# Redesigning a Nanobody Against an Actinomycete Sigma-70 Family Factor

## Sequences

The target is a sigma-70 family RNA polymerase sigma factor from Actinomycetes, possibly one domain of it. The binder is a nanobody. Both are numbered sequentially along the chain shown, not by an antibody scheme.

Target sequence: MESPDELTRLALAARDGRDPWAVEDFVRAVQGDVWRLCAHLGDADRADDLAQDCFVRVLRSLRSFRGDAPVRPWLFTIVRRVVADDIRARQRRRREPVAPAAAV

Starting binder sequence: QVQLQESGGGLVQPGGSLRLSCAASGRTFGTLAMGWFRQAPGKGREFVASIDIVEDTIDYTDSVKGRFTISRDNAKNTMYLQMNNLKPEDTATYYCARIGGTTDLRPEENYPHWGQGTQVTVSS

The predicted pose of the binder on its target:
Amino acid sequence: MESPDELTRLALAARDGRDPWAVEDFVRAVQGDVWRLCAHLGDADRADDLAQDCFVRVLRSLRSFRGDAPVRPWLFTIVRRVVADDIRARQRRRREPVAPAAAV
Amino acid sequence: QVQLQESGGGLVQPGGSLRLSCAASGRTFGTLAMGWFRQAPGKGREFVASIDIVEDTIDYTDSVKGRFTISRDNAKNTMYLQMNNLKPEDTATYYCARIGGTTDLRPEENYPHWGQGTQVTVSS
Repeated sequence: MESPDELTRLALAARDGRDPWAVEDFVRAVQGDVWRLCAHLGDADRADDLAQDCFVRVLRSLRSFRGDAPVRPWLFTIVRRVVADDIRARQRRRREPVAPAAAV
Repeated sequence: QVQLQESGGGLVQPGGSLRLSCAASGRTFGTLAMGWFRQAPGKGREFVASIDIVEDTIDYTDSVKGRFTISRDNAKNTMYLQMNNLKPEDTATYYCARIGGTTDLRPEENYPHWGQGTQVTVSS
């Protein structure tokens, strides 16, 4: 059985929470891929904001990452969900004539 | 590569106010917490305040509670520290710091990214 790849080892270290540098190393390792996927699935104008939302959700979800499979597919599932949620939220706001200031 | 730049320091009389700013540039996404620290001459760097973006919580060291307010403006990628009722013991170089993960936000060693610092002097 092969060892987990380096990225998966970083994610497990970040999940364990004892070393904040592991979290920073994990984010640095994946931030380009996350941004590119956000731009591809959404658009470039929103990619920075989408990527930030992704990282908030990823870091919350790491607690449940088991590490029995590579982390990259797991990460991209979260990214796809964040972008899909954003698209649906924006489409809903366009259809409401009283899009209040809360659309911030 | 994130870059942090503090501003807004200066000389102020006791009881006065200052507003510090920490502007972030470069790749700014992946920021999950930010903090303010200060270092008086001959002393270690100490925690002042933090914002945990993931848990949406704010923390302050006891000596500044009720006097300092931390906030941020996501549209400008800027964090602020509003400092009211300043006292001579608040004199220090103030640093902003940024972390990409969640952990205990008080120890300075948990922050990989730092600004250059801005001087605050409270003197008659």

## The binding site

Sigma factors guide RNA polymerase to promoters. The structures here, and every gain, loss or null effect reported, are computed estimates, not measurements.

The site on the target is mostly helical. One part is greasy, formed by W35, A51, F55, V56 and L59, with the polar Q31, D48 and Q52 among them. A second part holds W21, V23, E24 and V27, with P20 in the adjoining loop. R60 and R63 add positive charge at one edge.

In the starting design, CDR1 covers the greasy part through F29 and L32, while R27 lies against the target's Q31, and the backbones of G30 and T31 hydrogen-bond to Q52. In CDR2, the backbone of V54 hydrogen-bonds to R60, and E55 forms a salt bridge with R63. In CDR3, G100, P112 and H113 all meet E24, and P112 also touches W21.

Every design below alters the template, meaning the best design so far. Changes are carried forward only when the predicted binding improves.

## CDR1 over the greasy helices

The first design carries F29N and Y111N. The binder's F29, in CDR1, nestles among the target's Q31, W35, D48, A51, Q52 and F55, while Y111, late in CDR3, has no lasting contact with the target. Following F29N and Y111N, this binder is predicted to bind the target more weakly. Neither asparagine is placed reliably in the model, so no new contacts can be read. A small polar side chain is probably a poor substitute for an aromatic ring beside W35 and F55, though the share due to Y111N is unknown. The template is unchanged.

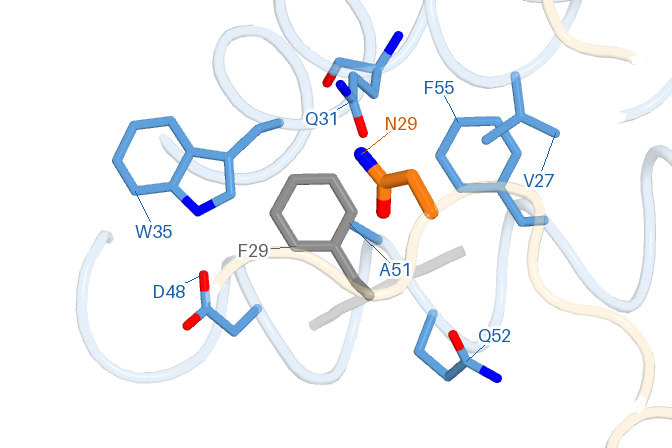
Close-up of F29N laid onto the earlier design's pose, with the old side chain gray, the new one orange, and target residues including Q31, W35, Q52 and F55 blue. Only one of the repeated predictions is pictured each time, with dashes for its possible hydrogen bonds; the text counts only contacts that most of the models share.

The next design combines L32S in CDR1 with N110T in CDR3. L32 rests against the target's V56 and L59, and N110 makes only slight contact with P20. Predicted affinity after L32S and N110T stands below that of the template. Again the model gives no dependable position for either new residue. Serine offers little nonpolar surface to V56 and L59, which may account for part of the loss, but the two changes are not separated. Neither is kept.

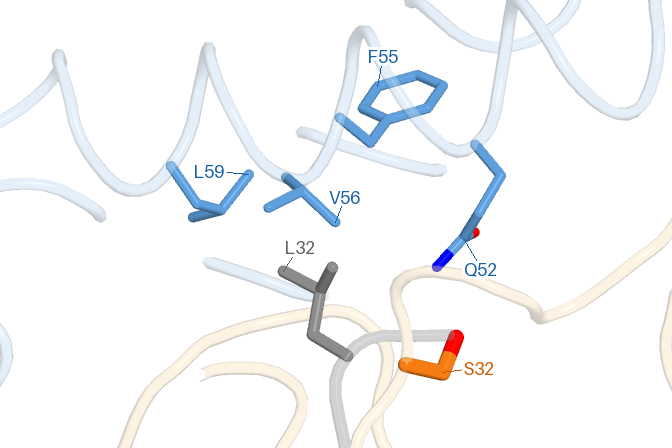
Close-up of L32S laid onto the earlier design's pose, with the target's Q52, F55, V56 and L59.

R27K and G30F are then made together in CDR1. R27 lies against the target's Q31, and the backbone of G30 hydrogen-bonds to Q52. R27K and G30F are evaluated for their joint effect on binding to the target, and the computed call is neutral. K27 holds no lasting contact, whereas F30 reaches V27 and Q52. Nearby, V54 gains L59 and P112 gains P20, but F29 loses W35, A51 and Q52. The large new ring may win its contacts at the expense of F29, leaving no net gain. The template stays as it is.

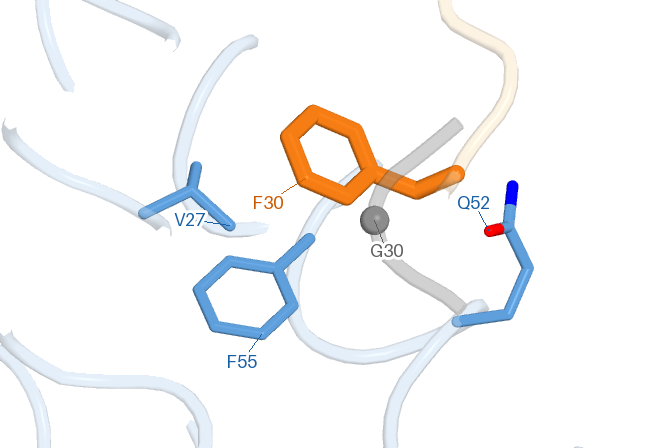
Close-up of G30F with the target's V27, Q52 and F55.

## CDR3 beside W21 and E24

T103R is a single change in CDR3, where T103 only grazes the target's G17. The T103R mutation is predicted to spare affinity for the target. R103 grazes G17 just as lightly, and the hydrogen bond from the backbone of G100 to E24 disappears without a predicted cost. Position 103 probably sits too far out for its side chain to matter much in this case. The change is not carried forward.

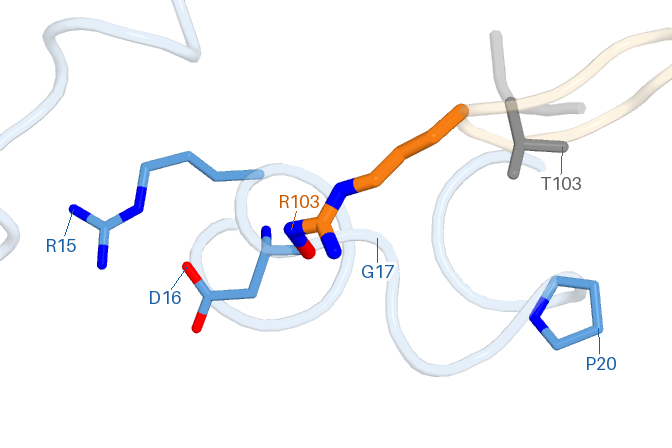
Close-up of T103R with the target's R15, D16, G17 and P20.

P112W and H113E fall side by side at the end of CDR3. P112 lies against the target's W21 and E24, and H113 both touches E24 and hydrogen-bonds to it. The P112W and H113E variant is likely, by prediction, to bind the target less avidly than the template. Neither new side chain has a trustworthy modelled position. E113 would bring a negative charge towards the negative E24, a plausible source of repulsion, but the contribution of W112 cannot be told apart. The template keeps P112 and H113.

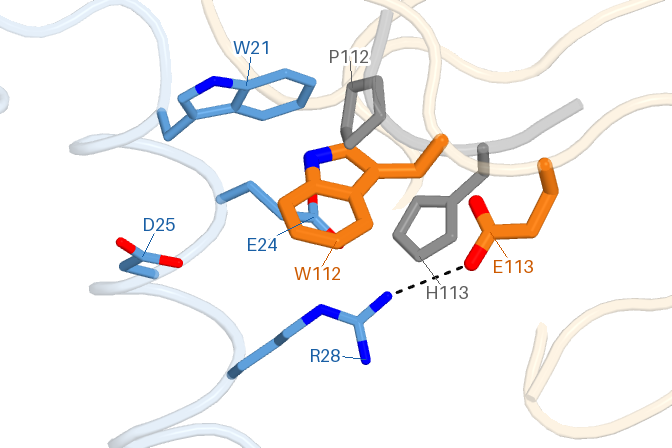
Close-up of P112W and H113E with the target's W21, E24, D25 and R28.

I99G and G100S alter the first half of CDR3. I99 makes light contact with the target's P20 and E24, and the backbone of G100 hydrogen-bonds to E24. Predicted binding after I99G and G100S is stronger. G99 has no lasting contact, S100 lies against V23, and V54 in CDR2 now also reaches L59. These modest shifts do not fully explain the gain, and the two changes are not tested apart. Both enter the template, which now carries G99 and S100.

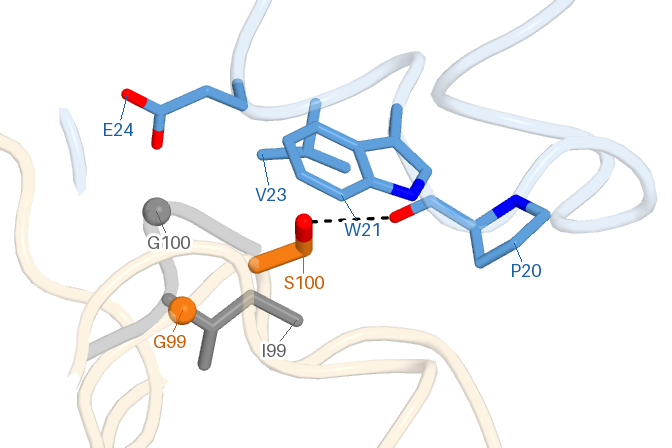
Close-up of G100S and I99G with the target's P20, W21, V23 and E24.

## CDR1 and the arginine edge at CDR2

R27N and L32T return to CDR1. In the current template, R27 hydrogen-bonds to the target's Q31 and lies against it, while L32 touches F55, V56 and L59. Following R27N and L32T, this binder is predicted to bind the target far more weakly. The model does not settle on a position for either residue. Threonine is smaller and more polar than leucine, so it probably covers the greasy surface less well, though R27N may share the blame. The template is unchanged.

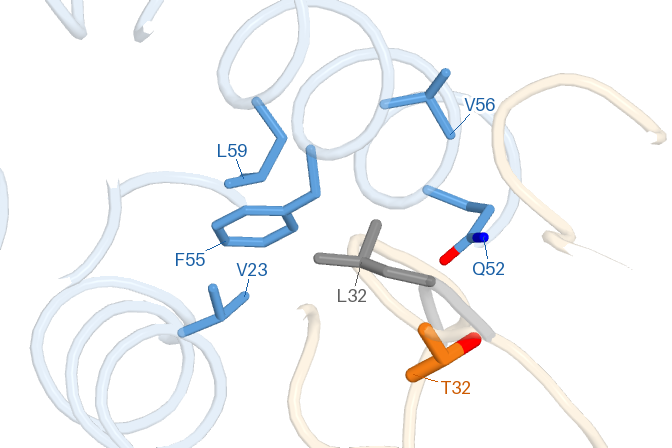
Close-up of L32T laid onto the earlier design's pose, with the target's V23, Q52, F55, V56 and L59.

E55V in CDR2 is paired with S100L in CDR3. E55 forms a salt bridge with the target's R63, and S100 lies against V23. Predicted affinity after E55V and S100L stands far below that of the template. Both new side chains are poorly resolved in the model. Valine has no charge to pair with R63, which may contribute, but the pair does not show how much of the drop belongs to S100L. E55 and S100 remain.

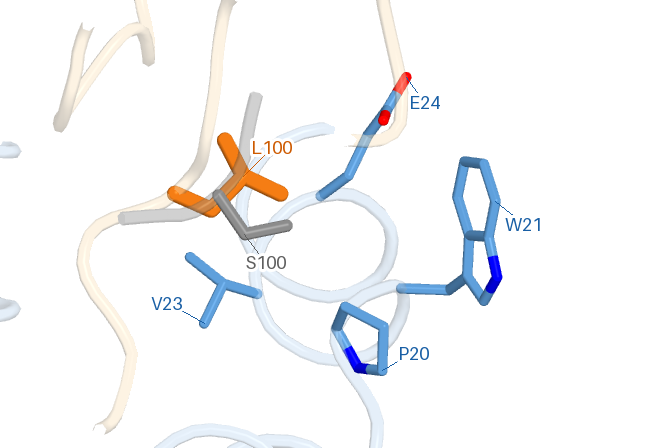
Close-up of S100L with the target's P20, W21, V23 and E24.

E55D is combined with the same S100L. The residues replaced are again E55, bridged to the target's R63, and S100, against V23. E55D and S100L are evaluated for their effect on binding to the target, and the computed call is strongly unfavorable. No reliable contacts can be assigned to D55 or L100. Aspartate keeps the negative charge on a shorter side chain, so charge alone evidently does not rescue this pair. The template stands.

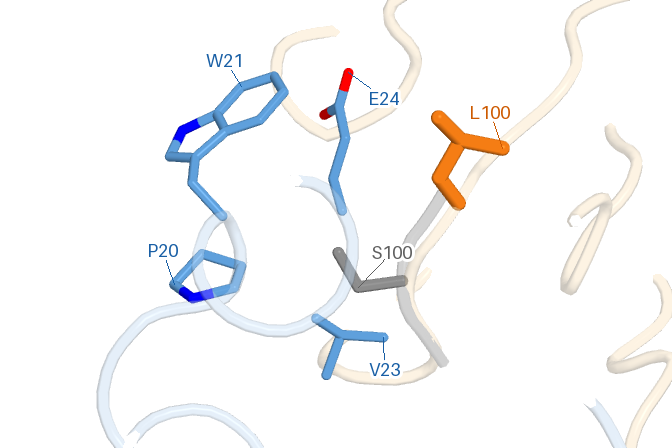
Close-up of S100L, in the design that also carries E55D, with the target's P20, W21, V23 and E24.

E55Y comes together with T103F. E55 makes its salt bridge with the target's R63, and T103 brushes G17 and P20. The E55Y and T103F mutations are predicted to compromise affinity for the target. Neither aromatic side chain is confidently placed. Tyrosine is normally uncharged and cannot replace the salt bridge, a likely part of the cost, with the effect of F103 left open. Neither change is retained.

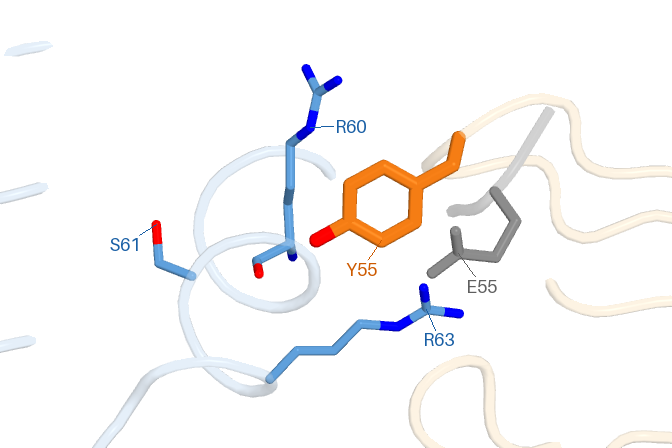
Close-up of E55Y with the target's R60, S61 and R63.

## The CDR3 end and the R63 contact

P112D is made alone. P112 lies against the target's W21 and E24. The P112D variant is likely, by prediction, to bind the target far less avidly than the template. D112 has no dependable modelled contacts. Here the loss belongs to one position, and a probable reason is that aspartate sets a negative charge near E24. P112 stays.

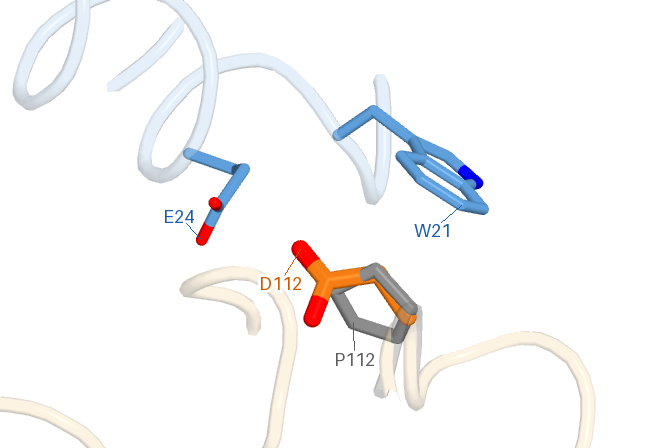
Close-up of P112D laid onto the earlier design's pose, with the target's W21 and E24.

E55L tests position 55 on its own, replacing the glutamate that bridges to the target's R63. Predicted binding after E55L is weaker. L55 has no lasting contact with the target. Elsewhere, the binder's R98 gains a salt bridge with E24, but this does not make up the difference. The loss of the charge pairing with R63 is the likeliest cause. The template retains E55.

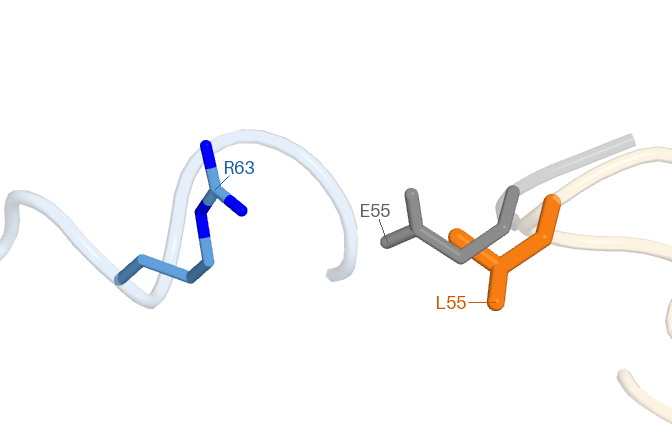
Close-up of E55L with the target's R63.

Y111W is a single change late in CDR3, at a tyrosine without lasting target contact. Following Y111W, this binder is predicted to bind the target more strongly. W111 only skims the target's W21, while T102 comes to rest against P20. The larger aromatic side chain may help near this patch, but such slight contacts leave much of the gain unexplained. W111 joins G99 and S100 in the template.

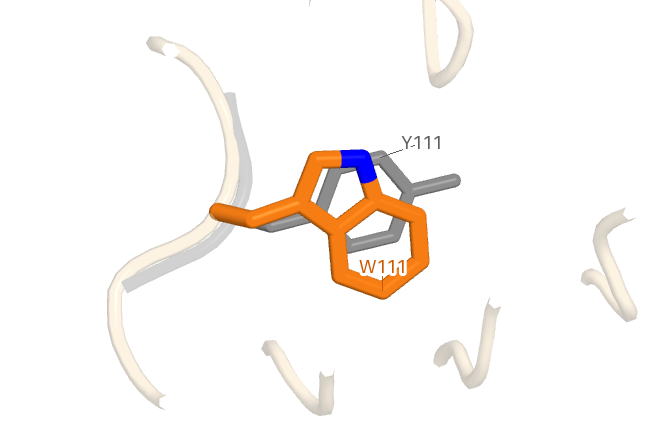
Close-up of Y111W, where no target residue is close enough to be drawn.

E55G removes the side chain that pairs with the target's R63. Predicted affinity after E55G stands below that of the template. G55 makes no lasting contact, and other contacts go too: the backbone hydrogen bond from T31 to Q52, L32 against F55, and P112 against E24. Glycine has no side chain with which to engage R63, which probably explains at least part of the loss. E55 is kept.

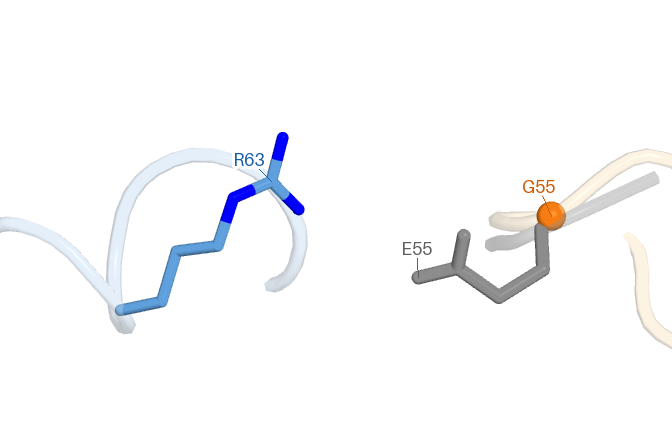
Close-up of E55G with the target's R63.

## Both ends of the paratope

R27H in CDR1 is joined by P112W in CDR3. R27 hydrogen-bonds to the target's Q31 and lies against it, and P112 touches W21 and E24. R27H and P112W are evaluated for their effect on binding to the target, and the computed call is strongly unfavorable. H27 has no lasting contact. W112 touches W21, V23 and E24, and its side chain hydrogen-bonds to the backbone of P20, yet S100 loses its hydrogen bond to E24 and T102 its contact with P20. The bulky tryptophan may disturb its neighbors, though the pair leaves the role of H27 unresolved. The template is unchanged.

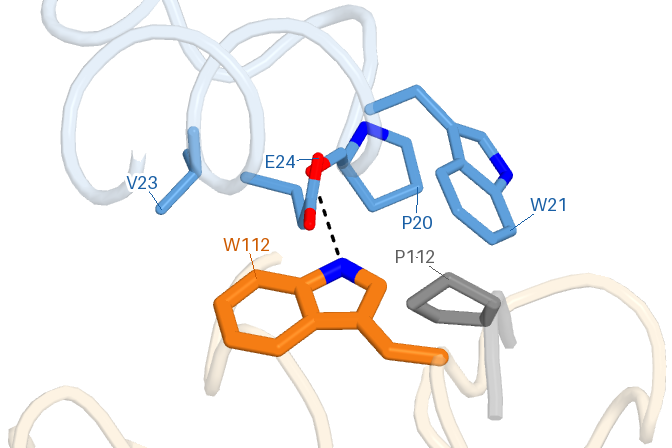
Close-up of P112W with the target's P20, W21, V23 and E24.

G30T in CDR1 is paired with E108A in CDR3. The backbone of G30 hydrogen-bonds to the target's Q52, and E108 has no lasting contact. The G30T and E108A mutations are predicted to boost affinity for the target. T30 lies against V27 and Q31, while A108 remains without contact. L32 no longer touches V56, nor S100 V23. Threonine offers a side chain where glycine has none, a plausible source of the gain, but E108A may also contribute. Both changes enter the template.

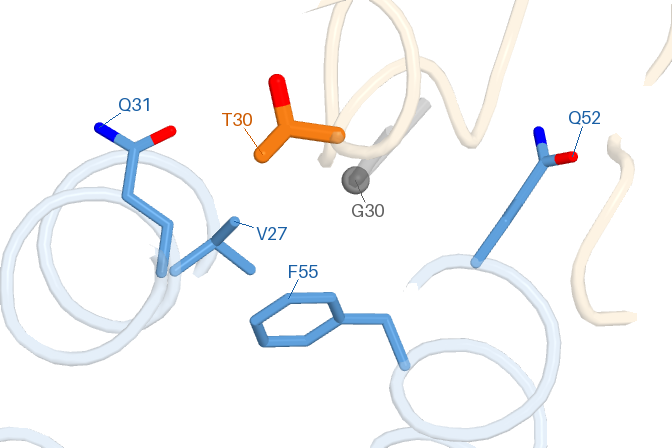
Close-up of G30T with the target's V27, Q31, Q52 and F55.

G101D is a single change in CDR3, where G101 makes slight contact with the target's V23. The G101D variant is likely, by prediction, to bind the target far less avidly than the template. D101 is not confidently placed. A new negative charge close to the target's acidic E24 and D25 is probably unwelcome. G101 stays.

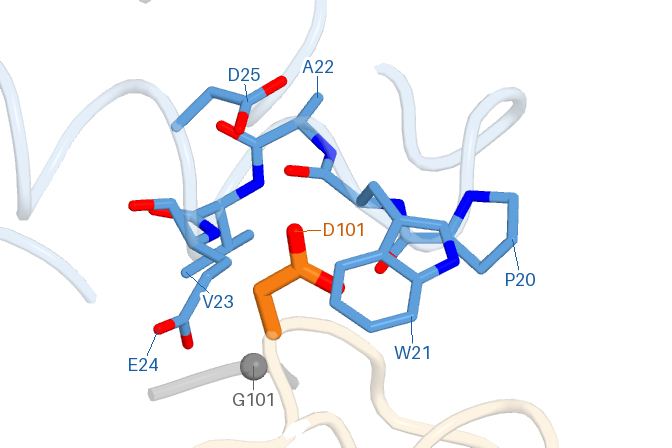
Close-up of G101D laid onto the earlier design's pose, with the target's P20, W21, A22, V23, E24 and D25.

E55R reverses the charge at the residue bridged to the target's R63. Predicted binding after E55R is the same. R55 has no lasting contact, and L32 loses L59, but I53 gains Q52 and V56 and its backbone hydrogen-bonds to R60. These new I53 contacts may offset the lost salt bridge, since two arginines cannot form one. The change is not carried forward.

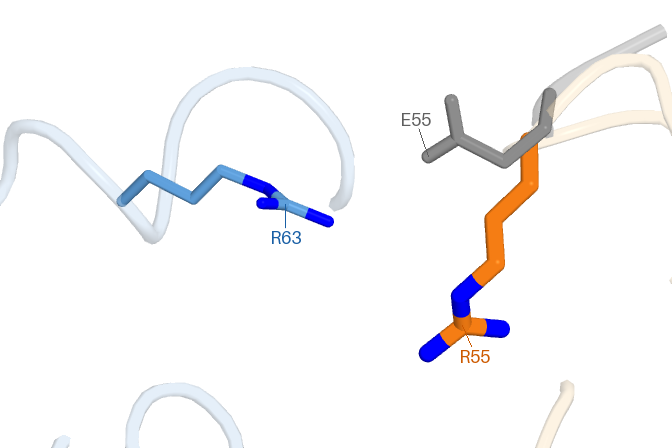
Close-up of E55R with the target's R63.

## The resulting interface

The best design overall carries G30T, I99G, G100S, E108A and Y111W. Its predicted binding is far stronger than that of the starting design, and its modelled interface is moderately confident.

Final binder sequence: QVQLQESGGGLVQPGGSLRLSCAASGRTFTTLAMGWFRQAPGKGREFVASIDIVEDTIDYTDSVKGRFTISRDNAKNTMYLQMNNLKPEDTATYYCARGSGTTDLRPAENWPHWGQGTQVTVSS

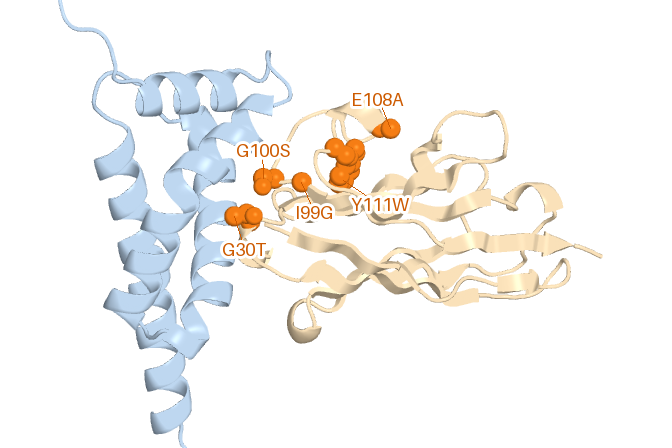
The whole final complex, with the target pale blue, the binder pale orange, and the side chains that differ from the start shown as orange spheres.

## What this target wants from a binder

The predictions favor a greasy CDR1 over the target's helices: an aromatic residue at 29 among W35, A51 and F55, and a leucine at 32 near F55 and L59. Polar replacements at both positions accompany losses, always alongside a second change. Threonine at 30 appears in a better design, while phenylalanine there, with R27K, brings no gain. Arginine at 27 is a sensible choice beside Q31, but its own importance is never isolated.

At position 55, glutamate facing R63 is the favored choice. Leucine and glycine, each tested alone, weaken predicted binding; arginine does not, so the salt bridge seems useful but replaceable.

Near W21 and E24, the predictions favor proline at 112, glycine at 101 and tryptophan at 111. Serine at 100 appears in a better design and, in the final model, hydrogen-bonds to E24; leucine there occurs only in much weaker pairs. The clearest thing to avoid is added negative charge near E24: aspartate at 101 or 112 is costly on its own, and glutamate at 113 fits the same pattern without proving it.